A methionine on a loop of the transcriptional regulator MraZ stood out at this binding site, offering both a greasy side chain and a backbone available for hydrogen bonding. Nearby lay a helical patch of phenylalanines and leucines, bordered by charged residues. All structures and binding effects described here were inferred by computation, not observed in experiments.

MraZ target sequence: MFMGEYHHNLDNKGRLIIPAKLRDQIENKMVFTRGMEGCIFGYSMEEWQKIEAKLAKLPLTKRNTRKFMRLFYSGAMESEFDKQGRVNFTSTLKAHAGLIKECVIIGVSDRIEIWAKERWDSFEEEANEDYDDIAENLDDIEL

Starting minibinder, 73 residues: DEEFLRSLMEILKDYLAENVRDPENAERLLRQSEEFLRMVLEIMGMSPGRRDRTVEEMMEELREYAEELLRSQ

Folding the sequences together gives this model.
Amino acid sequence: MFMGEYHHNLDNKGRLIIPAKLRDQIENKMVFTRGMEGCIFGYSMEEWQKIEAKLAKLPLTKRNTRKFMRLFYSGAMESEFDKQGRVNFTSTLKAHAGLIKECVIIGVSDRIEIWAKERWDSFEEEANEDYDDIAENLDDIEL
Amino acid sequence: DEEFLRSLMEILKDYLAENVRDPENAERLLRQSEEFLRMVLEIMGMSPGRRDRTVEEMMEELREYAEELLRSQ
């Protein structure tokens, strides 16, 4: 179960350390994919198998499902960690997530997410505004 | 996200173009396309509110495209 928020920079070769507390729950590999909202998702191999099982149930023809699978898997990578616990994402994943230097890594139960710092800060600012609006609406609701 | 959704839309338009034959068949294909969209966007981590809006917008475009395909027959 992945939890926490961690801040690391890409090193001079574009590699990112994945925090040991997140890595300790997995053998030596993760699968990384594009995340909607412009981040990278990371899955353990066990969780990745669950994702693949869902993809096998997609309700289109086999031909159109294969077109989607090419799109989906072309944005994915399987990676082992190096001896220091680092990953070097593909240029496609780095571009998708806008990774330049400062990164935020979060655990979200069944996956991790890797964000560019500036995108994460914008996401948090919007989420805080939504939380405040939700709290005001709950206060207006009387039983 | 825009490039992914555009690619996804292209896949669904091809699906329609390859299989649409009549209005009843087209309606069935559109329902399957919506189910596909919802499953894929959920897997990709799109939030429920954004997912509903995105599906609605994409399905409106797919319905218009299906009508064009039927008129071209």
């Amino acid at each position: 179960m992945f939890m926490g928020e961690y801040h690391h920079n890409l090193d001079n070769k574009g590699r990112l350390i994945i925090p040991a507390k997140l890595r300790d729950q997995i053998e030596n590999k993760m699968v990384f994919t594009r995340g909607m909202e412009g981040c990278i998702f990371g899955y353990s191999m066990e969780e990745w198998q669950k994702i693949e099982a869902k993809l096998a149930k997609l309700p289109l023809t086999k031909r159109n499902t294969r077109k989607f699978m090419r799109l989906f898997y072309s944005g994915a990578m399987e990676s082992e960690f190096d001896k220091q616990g680092r990953v070097n994402f593909t240029s496609t994943l780095k571009a998708h997530a806008g990774l330049i230097k400062e990164c935020v890594i979060i655990g979200v139960s069944d996956r991790i997410e890797i964000w560019a710092k500036e995108r994460w800060d914008s996401f948090e600012e919007e989420a805080n505004e939504d939380y405040d609006d939700i709290a005001e609406n709950l206060d207006d609701i009387e039983l | 996200d825009e490039e992914f959704l555009r690619s996804l839309m292209e896949i669904l338009k091809d699906y329609l173009a390859e299989n649409v034959r009549d209005p009843e068949n087209a309606e069935r294909l559109l329902r399957q396309s919506e189910e596909f969209l919802r499953m894929v966007l959920e897997i990709m981590g799109m939030s429920p509110g954004r997912r509903d809006r995105t599906v609605e917008e994409m399905m409106e475009e797919l319905r218009e495209y299906a009508e064009e395909l039927l008129r071209s027959q």

In the starting model, the binder's first two helices covered target Phe68, Leu71, Phe72 and the loop from Leu58 to Thr61. Binder Met44 made a backbone hydrogen bond with the loop methionine, target Met36. This binder was the initial working design, and each step was compared with the best design up to that point.

## Step 1: Asp14 and Gly45

Swapping binder aspartate 14 to glutamine and glycine 45 to tryptophan gave a large predicted loss. Asp14, on helix 1, had formed a salt bridge with target Lys67, while loop residue Gly45 had grazed target Met36 and Phe41. The variant could not be placed reliably, so lost charge pairing and crowding were only possible explanations.

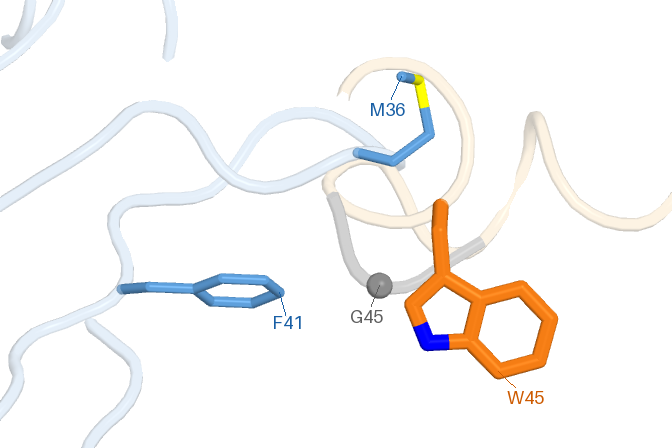
Glycine 45 to tryptophan, overlaid on the earlier pose, with the old residue gray, the new one orange, and target Met36 and Phe41 blue. In every panel, a dashed line is a polar contact in that particular model; only those that persist from model to model count as bonds in the text.

## Step 2: Asp14 and Gly45

With aspartate 14 to lysine and glycine 45 to phenylalanine, the design ranked far lower. Its binding geometry was uncertain. Lysine would face the like charge of target Lys67, and an aromatic ring might not fit where glycine had sat.

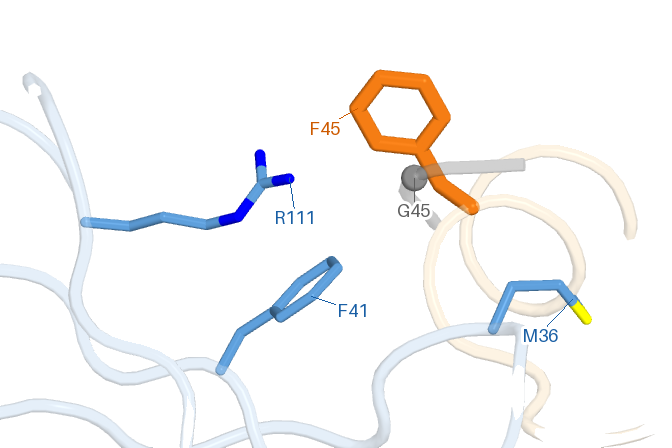
Glycine 45 to phenylalanine, overlaid on the earlier pose beside target Met36, Phe41 and Arg111.

## Step 3: Met39 and Met44

Changing methionine 39 to tyrosine and methionine 44 to leucine, both on helix 2, weakened predicted binding. Tyr39 kept target Leu58 but traded Pro59 for Lys54 and Leu55. Leu44 retained the backbone hydrogen bond but lost target Arg34. Binder Glu35 and Phe36 also left target Pro59, suggesting a looser hold on that loop.

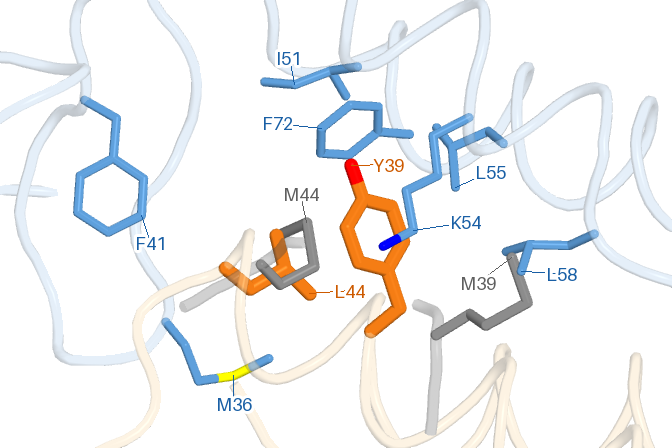
Methionine 39 to tyrosine and methionine 44 to leucine, near target Met36, Lys54, Leu55, Leu58 and Phe72.

## Step 4: Asp1 and Ser7

Aspartate 1 to tyrosine and serine 7 to isoleucine sharply decreased predicted affinity. The N-terminal residue still touched target Met36, and position 7 still met target Leu71. Farther along helix 1, binder Tyr15 exchanged target Leu60, Thr61 and Asn64 for Pro59, so the larger side chains may have shifted the helix.

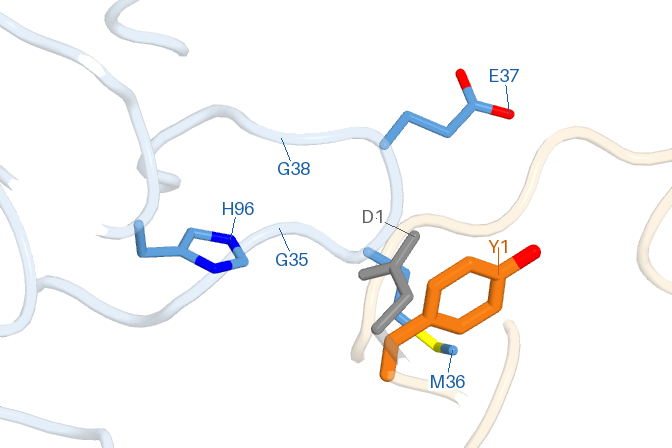
Aspartate 1 to tyrosine, near target Met36, Glu37 and His96.

## Step 5: Ile11 and Asp14

The swaps isoleucine 11 to glutamine and aspartate 14 to glutamine ranked far lower. No dependable pose emerged. Ile11 had rested against target Lys67 and Phe68, so the neutral amides probably sacrificed hydrophobic packing along with the neighbouring salt bridge.

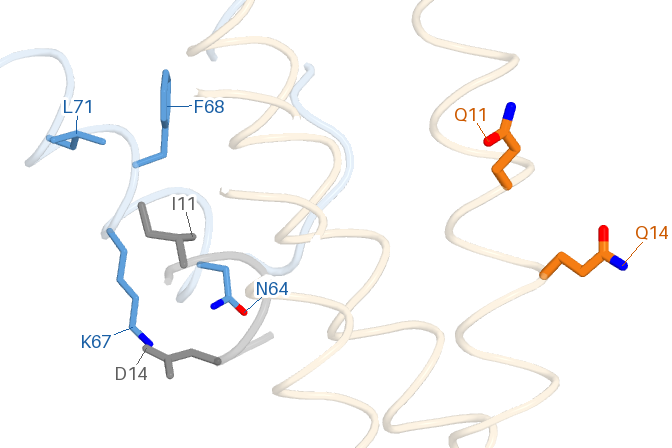
Isoleucine 11 and aspartate 14 to glutamine, overlaid on the earlier pose beside target Asn64, Lys67, Phe68 and Leu71.

## Step 6: Phe4 and Arg50

After phenylalanine 4 to methionine and arginine 50 to asparagine, predicted binding was much weaker. Phe4 had spanned target Met36, Phe68 and Leu71, and Arg50 on helix 3 had paired with target Glu37. Losing either the ring or the charge could have mattered, but the variant's placement was too uncertain to tell.

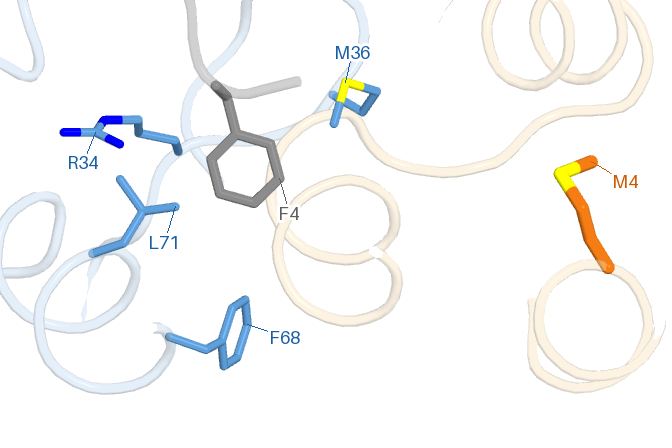
Phenylalanine 4 to methionine, overlaid on the earlier pose beside target Arg34, Met36, Phe68 and Leu71.

## Step 7: Glu18 and Glu35

Glutamate 18 to arginine with glutamate 35 to tryptophan produced a large predicted loss, without a trustworthy pose. Glu18 had formed salt bridges with target Arg63 and Lys67, where arginine would probably be repelled. Glu35 had lain against target Pro59, and the effect of extra bulk there could not be separated.

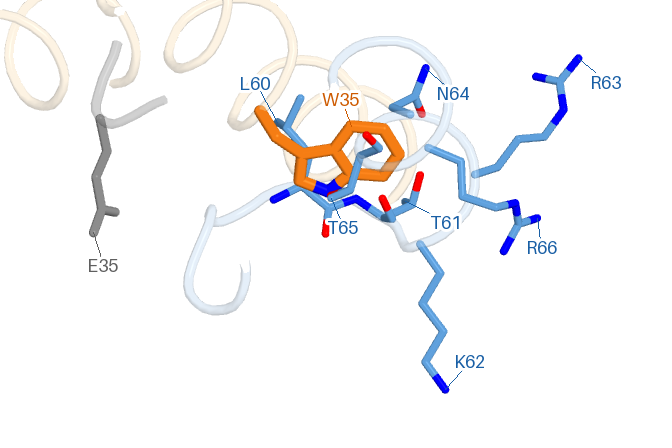
Glutamate 35 to tryptophan, overlaid on the earlier pose with target residues Leu60 through Arg66.

## Step 8: Leu41 and Gly45

Swapping leucine 41 to isoleucine and glycine 45 to leucine greatly decreased predicted affinity and left the docking unresolved. Both original residues had only brushed target Met36, so contacts explained little. The loop after helix 2 may have needed glycine's small size or backbone freedom.

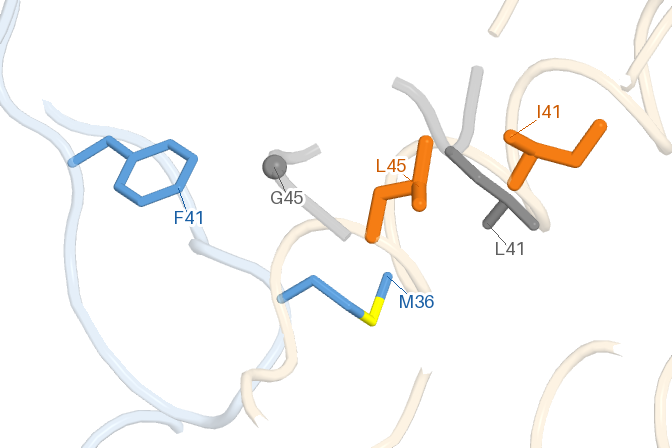
Leucine 41 to isoleucine and glycine 45 to leucine, overlaid on the earlier pose beside target Met36 and Phe41.

## Step 9: Ser7 and Leu12

With serine 7 to isoleucine and leucine 12 to tyrosine, the design ranked lower. Ile7 kept target Leu71, while position 12 moved from target Leu60 to Pro59. Binder Tyr15 lost the same partners as in step 4, which cast suspicion on the shared Ile7 without isolating it.

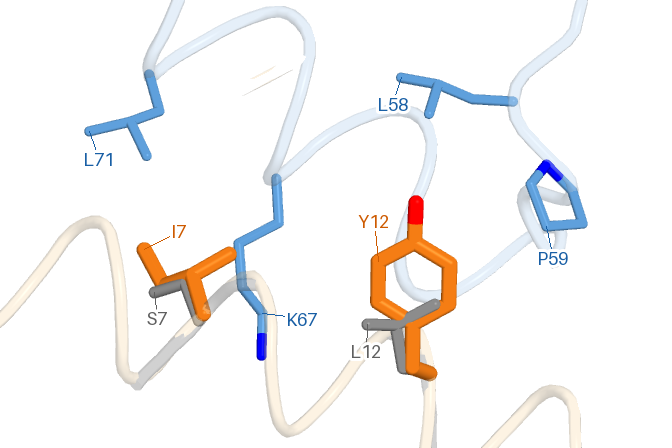
Serine 7 to isoleucine and leucine 12 to tyrosine near target Pro59 and Leu71, with the old binder overlaid on the new pose.

## Step 10: Val40 and Ile43

Valine 40 to proline and isoleucine 43 to leucine made predicted binding far weaker. Val40 had contacted target Leu58 and Phe68, and Ile43 target Leu55 and Phe72. The variant found no reliable position, plausibly because proline, lacking a backbone amide hydrogen, disrupted helix 2.

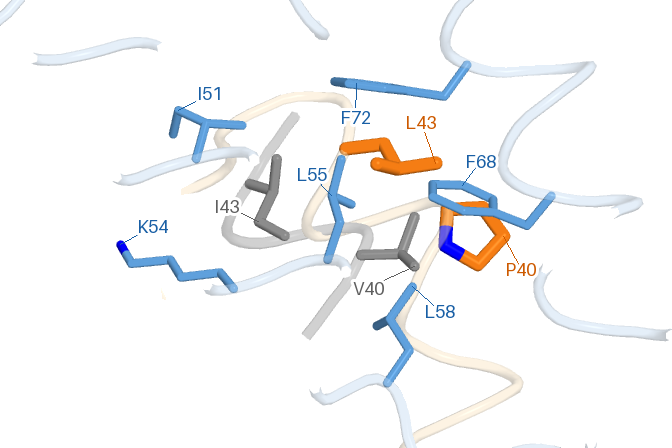
Valine 40 to proline and isoleucine 43 to leucine, overlaid on the earlier pose beside target Leu55, Leu58, Phe68 and Phe72.

## Step 11: Tyr15 and Met44

Changing tyrosine 15 to tryptophan and methionine 44 to alanine brought a large predicted loss and an uncertain pose. Alanine probably could not fill Met44's space among target Arg34, Met36 and Phe72. Tryptophan may also have fitted poorly against target Leu60, Thr61 and Asn64.

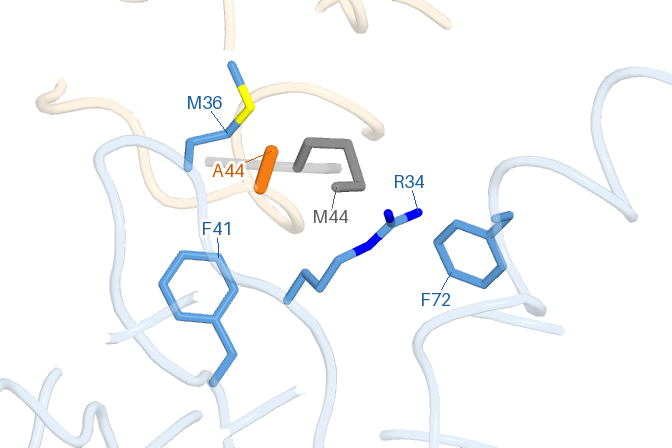
Methionine 44 to alanine, with target Arg34, Met36, Phe41 and Phe72.

## Step 12: Glu35 and Ser47

Glutamate 35 to lysine and serine 47 to arginine left predicted affinity essentially unchanged. Lys35 still met target Pro59. Where loop residue Ser47 had skimmed target Glu37, arginine formed salt bridges with target Glu37, Glu126 and Asp130 and leaned on Phe123. The added contacts brought no clear net benefit, and the starting binder remained the working design.

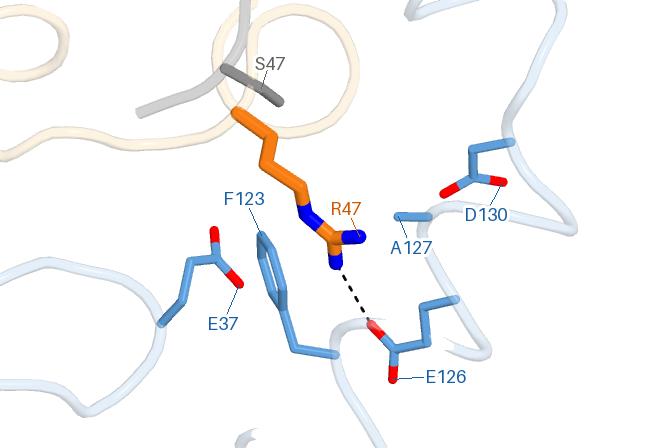
Serine 47 to arginine, with target Glu37, Phe123, Glu126 and Asp130.

## Step 13: Gln32 and Met39

After glutamine 32 to glutamate and methionine 39 to glutamate, predicted binding was weaker. Position 32 stayed marginal, while Glu39 lost target Pro59 and scarcely reached Leu58. A carboxylate likely suited that nonpolar surface poorly. Binder Glu18 also lost its salt bridge to target Lys67.

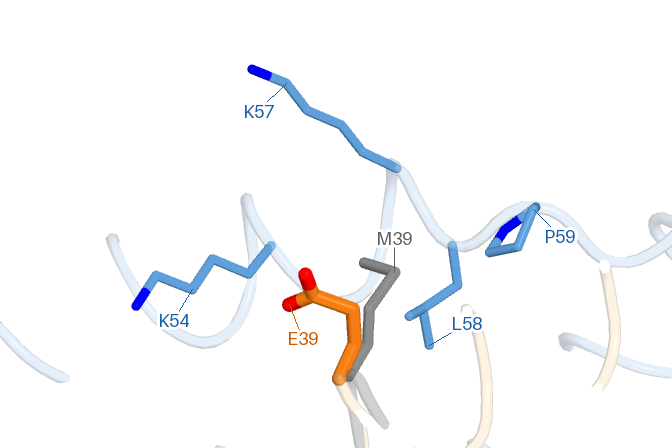
Methionine 39 to glutamate, with target Lys54, Lys57, Leu58 and Pro59.

## Step 14: Glu34 and Ser47

Binder glutamate 34 to arginine and serine 47 to arginine gave a predicted gain, and both entered the working design. Position 34, on helix 2, had no persistent target contact before or after. Arg47 lightly touched target Phe123 and Ala127, and binder Met39 gained target Lys57. These modest changes did not clearly explain the gain.

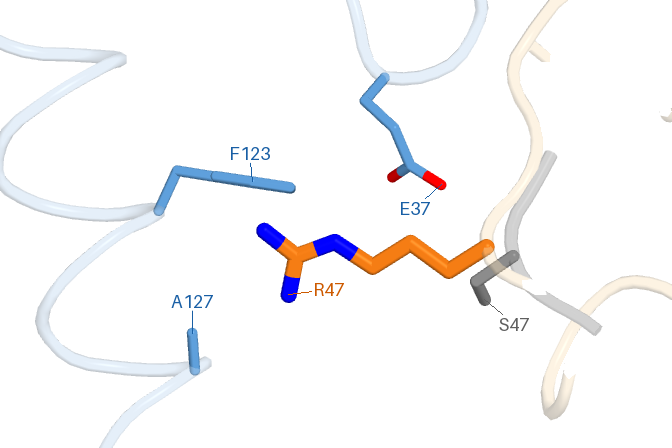
Serine 47 to arginine, with target Glu37, Phe123 and Ala127.

## Step 15: Ser7 and Gly45

Serine 7 to phenylalanine with glycine 45 to valine ranked far below the new working design. The complex could not be modelled with confidence. Added bulk may have caused crowding at target Leu71, beside Ser7, or at target Met36, Phe41 and Arg111, beside Gly45.

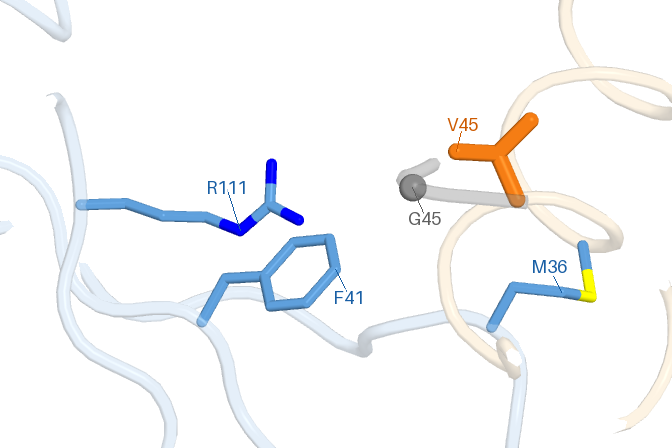
Glycine 45 to valine, overlaid on the earlier pose beside target Met36, Phe41 and Arg111.

## Step 16: Glu18 and Arg47

With glutamate 18 to tryptophan and arginine 47 to phenylalanine, the ranking held about level, and neither swap was kept. Trp18 gave up the salt bridges but lay against target Arg63, and Phe47 rested on target Phe123. New polar contacts, from binder Asp14 to target Arg63 and Asn64 and from binder Ile11 to Asn64, may have compensated.

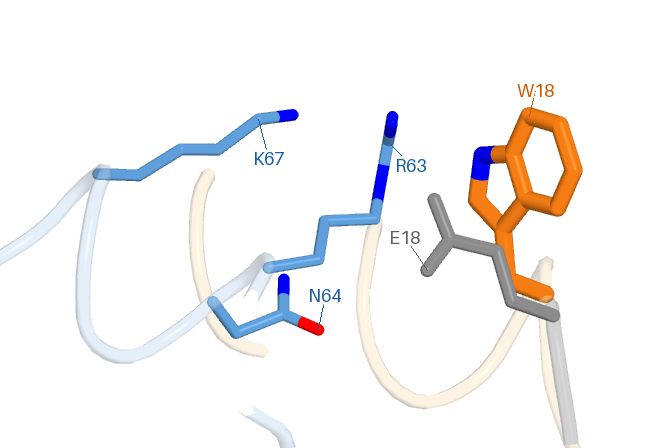
Glutamate 18 to tryptophan, with target Arg63, Asn64 and Lys67.

## Step 17: Gln32 and Glu60

Swapping binder glutamine 32 to asparagine and glutamate 60 to arginine increased predicted affinity, and both were carried forward. The shorter Asn32 settled against target Pro59, which glutamine had only grazed. Position 60, on helix 3, made no lasting target contact in either form. Binder Arg47 gained a backbone hydrogen bond to target Glu37 and a salt bridge with Glu126, while binder Ile43 lost target Lys54. Closer packing or an indirect charge effect could have contributed.

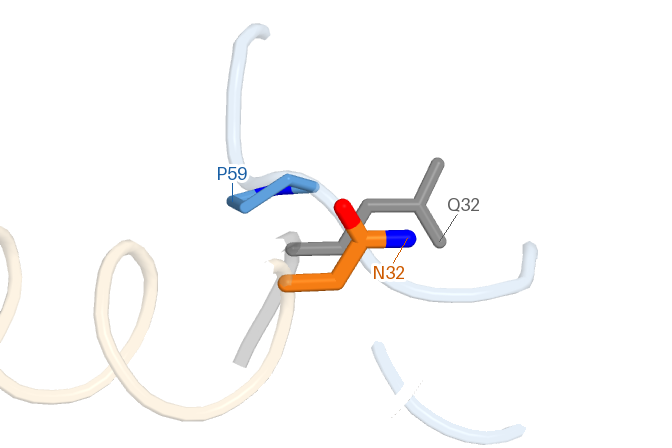
Glutamine 32 to asparagine, with target Pro59.

## Step 18: Leu8 and Val40

Leucine 8 to tyrosine and valine 40 to methionine caused a large predicted loss and were not kept. Both retained target Phe68, while Tyr8 added target Leu71 and Met40 added target Leu55 and Phe72. The broader contacts did not explain the loss, though larger residues may have overfilled a snug interface.

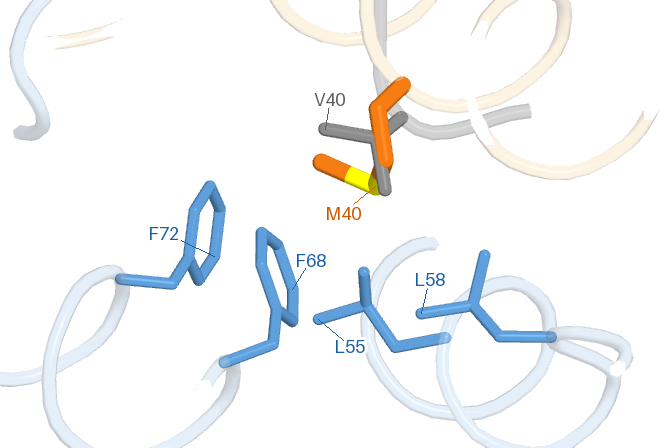
Valine 40 to methionine, with target Leu55, Leu58, Phe68 and Phe72.

## The final design

The best design came from step 17 and carried Asn32, Arg34, Arg47 and Arg60. It ranked far higher than the start, with a confidently predicted interface.

Final sequence: DEEFLRSLMEILKDYLAENVRDPENAERLLRNSREFLRMVLEIMGMRPGRRDRTVEEMMRELREYAEELLRSQ

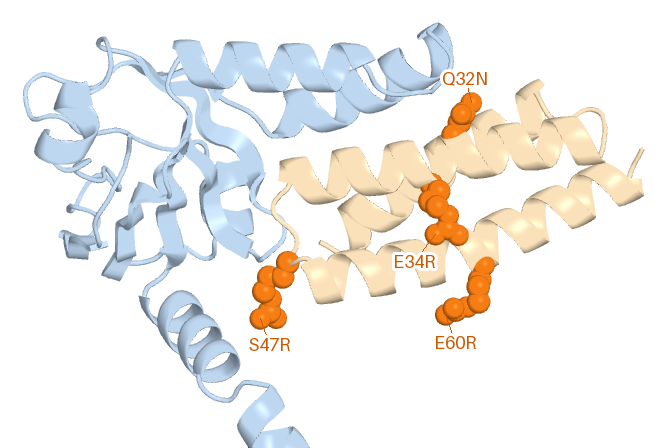
The final complex, with the target pale blue, the binder pale orange, and side chains that differ from the start as orange spheres.

The predictions favored preserving the hydrophobic centre: binder Phe4, Leu8, Ile11, Phe36, Val40 and Ile43 over target Phe68, Leu71 and Phe72, with binder Met44 against target Met36. Binder Leu12, Tyr15 and Met39 covered the target's Leu58 to Thr61 loop. At the edges, they favored acidic binder residues 14 and 18 facing target Lys67 and Arg63, and arginines 47 and 50 near target Glu37, although aromatics at 18 and 47 were tolerated together.

Predicted gains came from peripheral swaps that made the binder more positive, alongside a shorter amide at 32. Because every swap was paired, the case for any single position remained an inference. On the binder, the predictions disfavored replacing Gly45 with bulky residues, enlarging positions 7, 8 or 40, placing proline in helix 2, trimming Met44 to alanine, removing Asp14's negative charge, and putting strongly polar side chains at 11 or 39.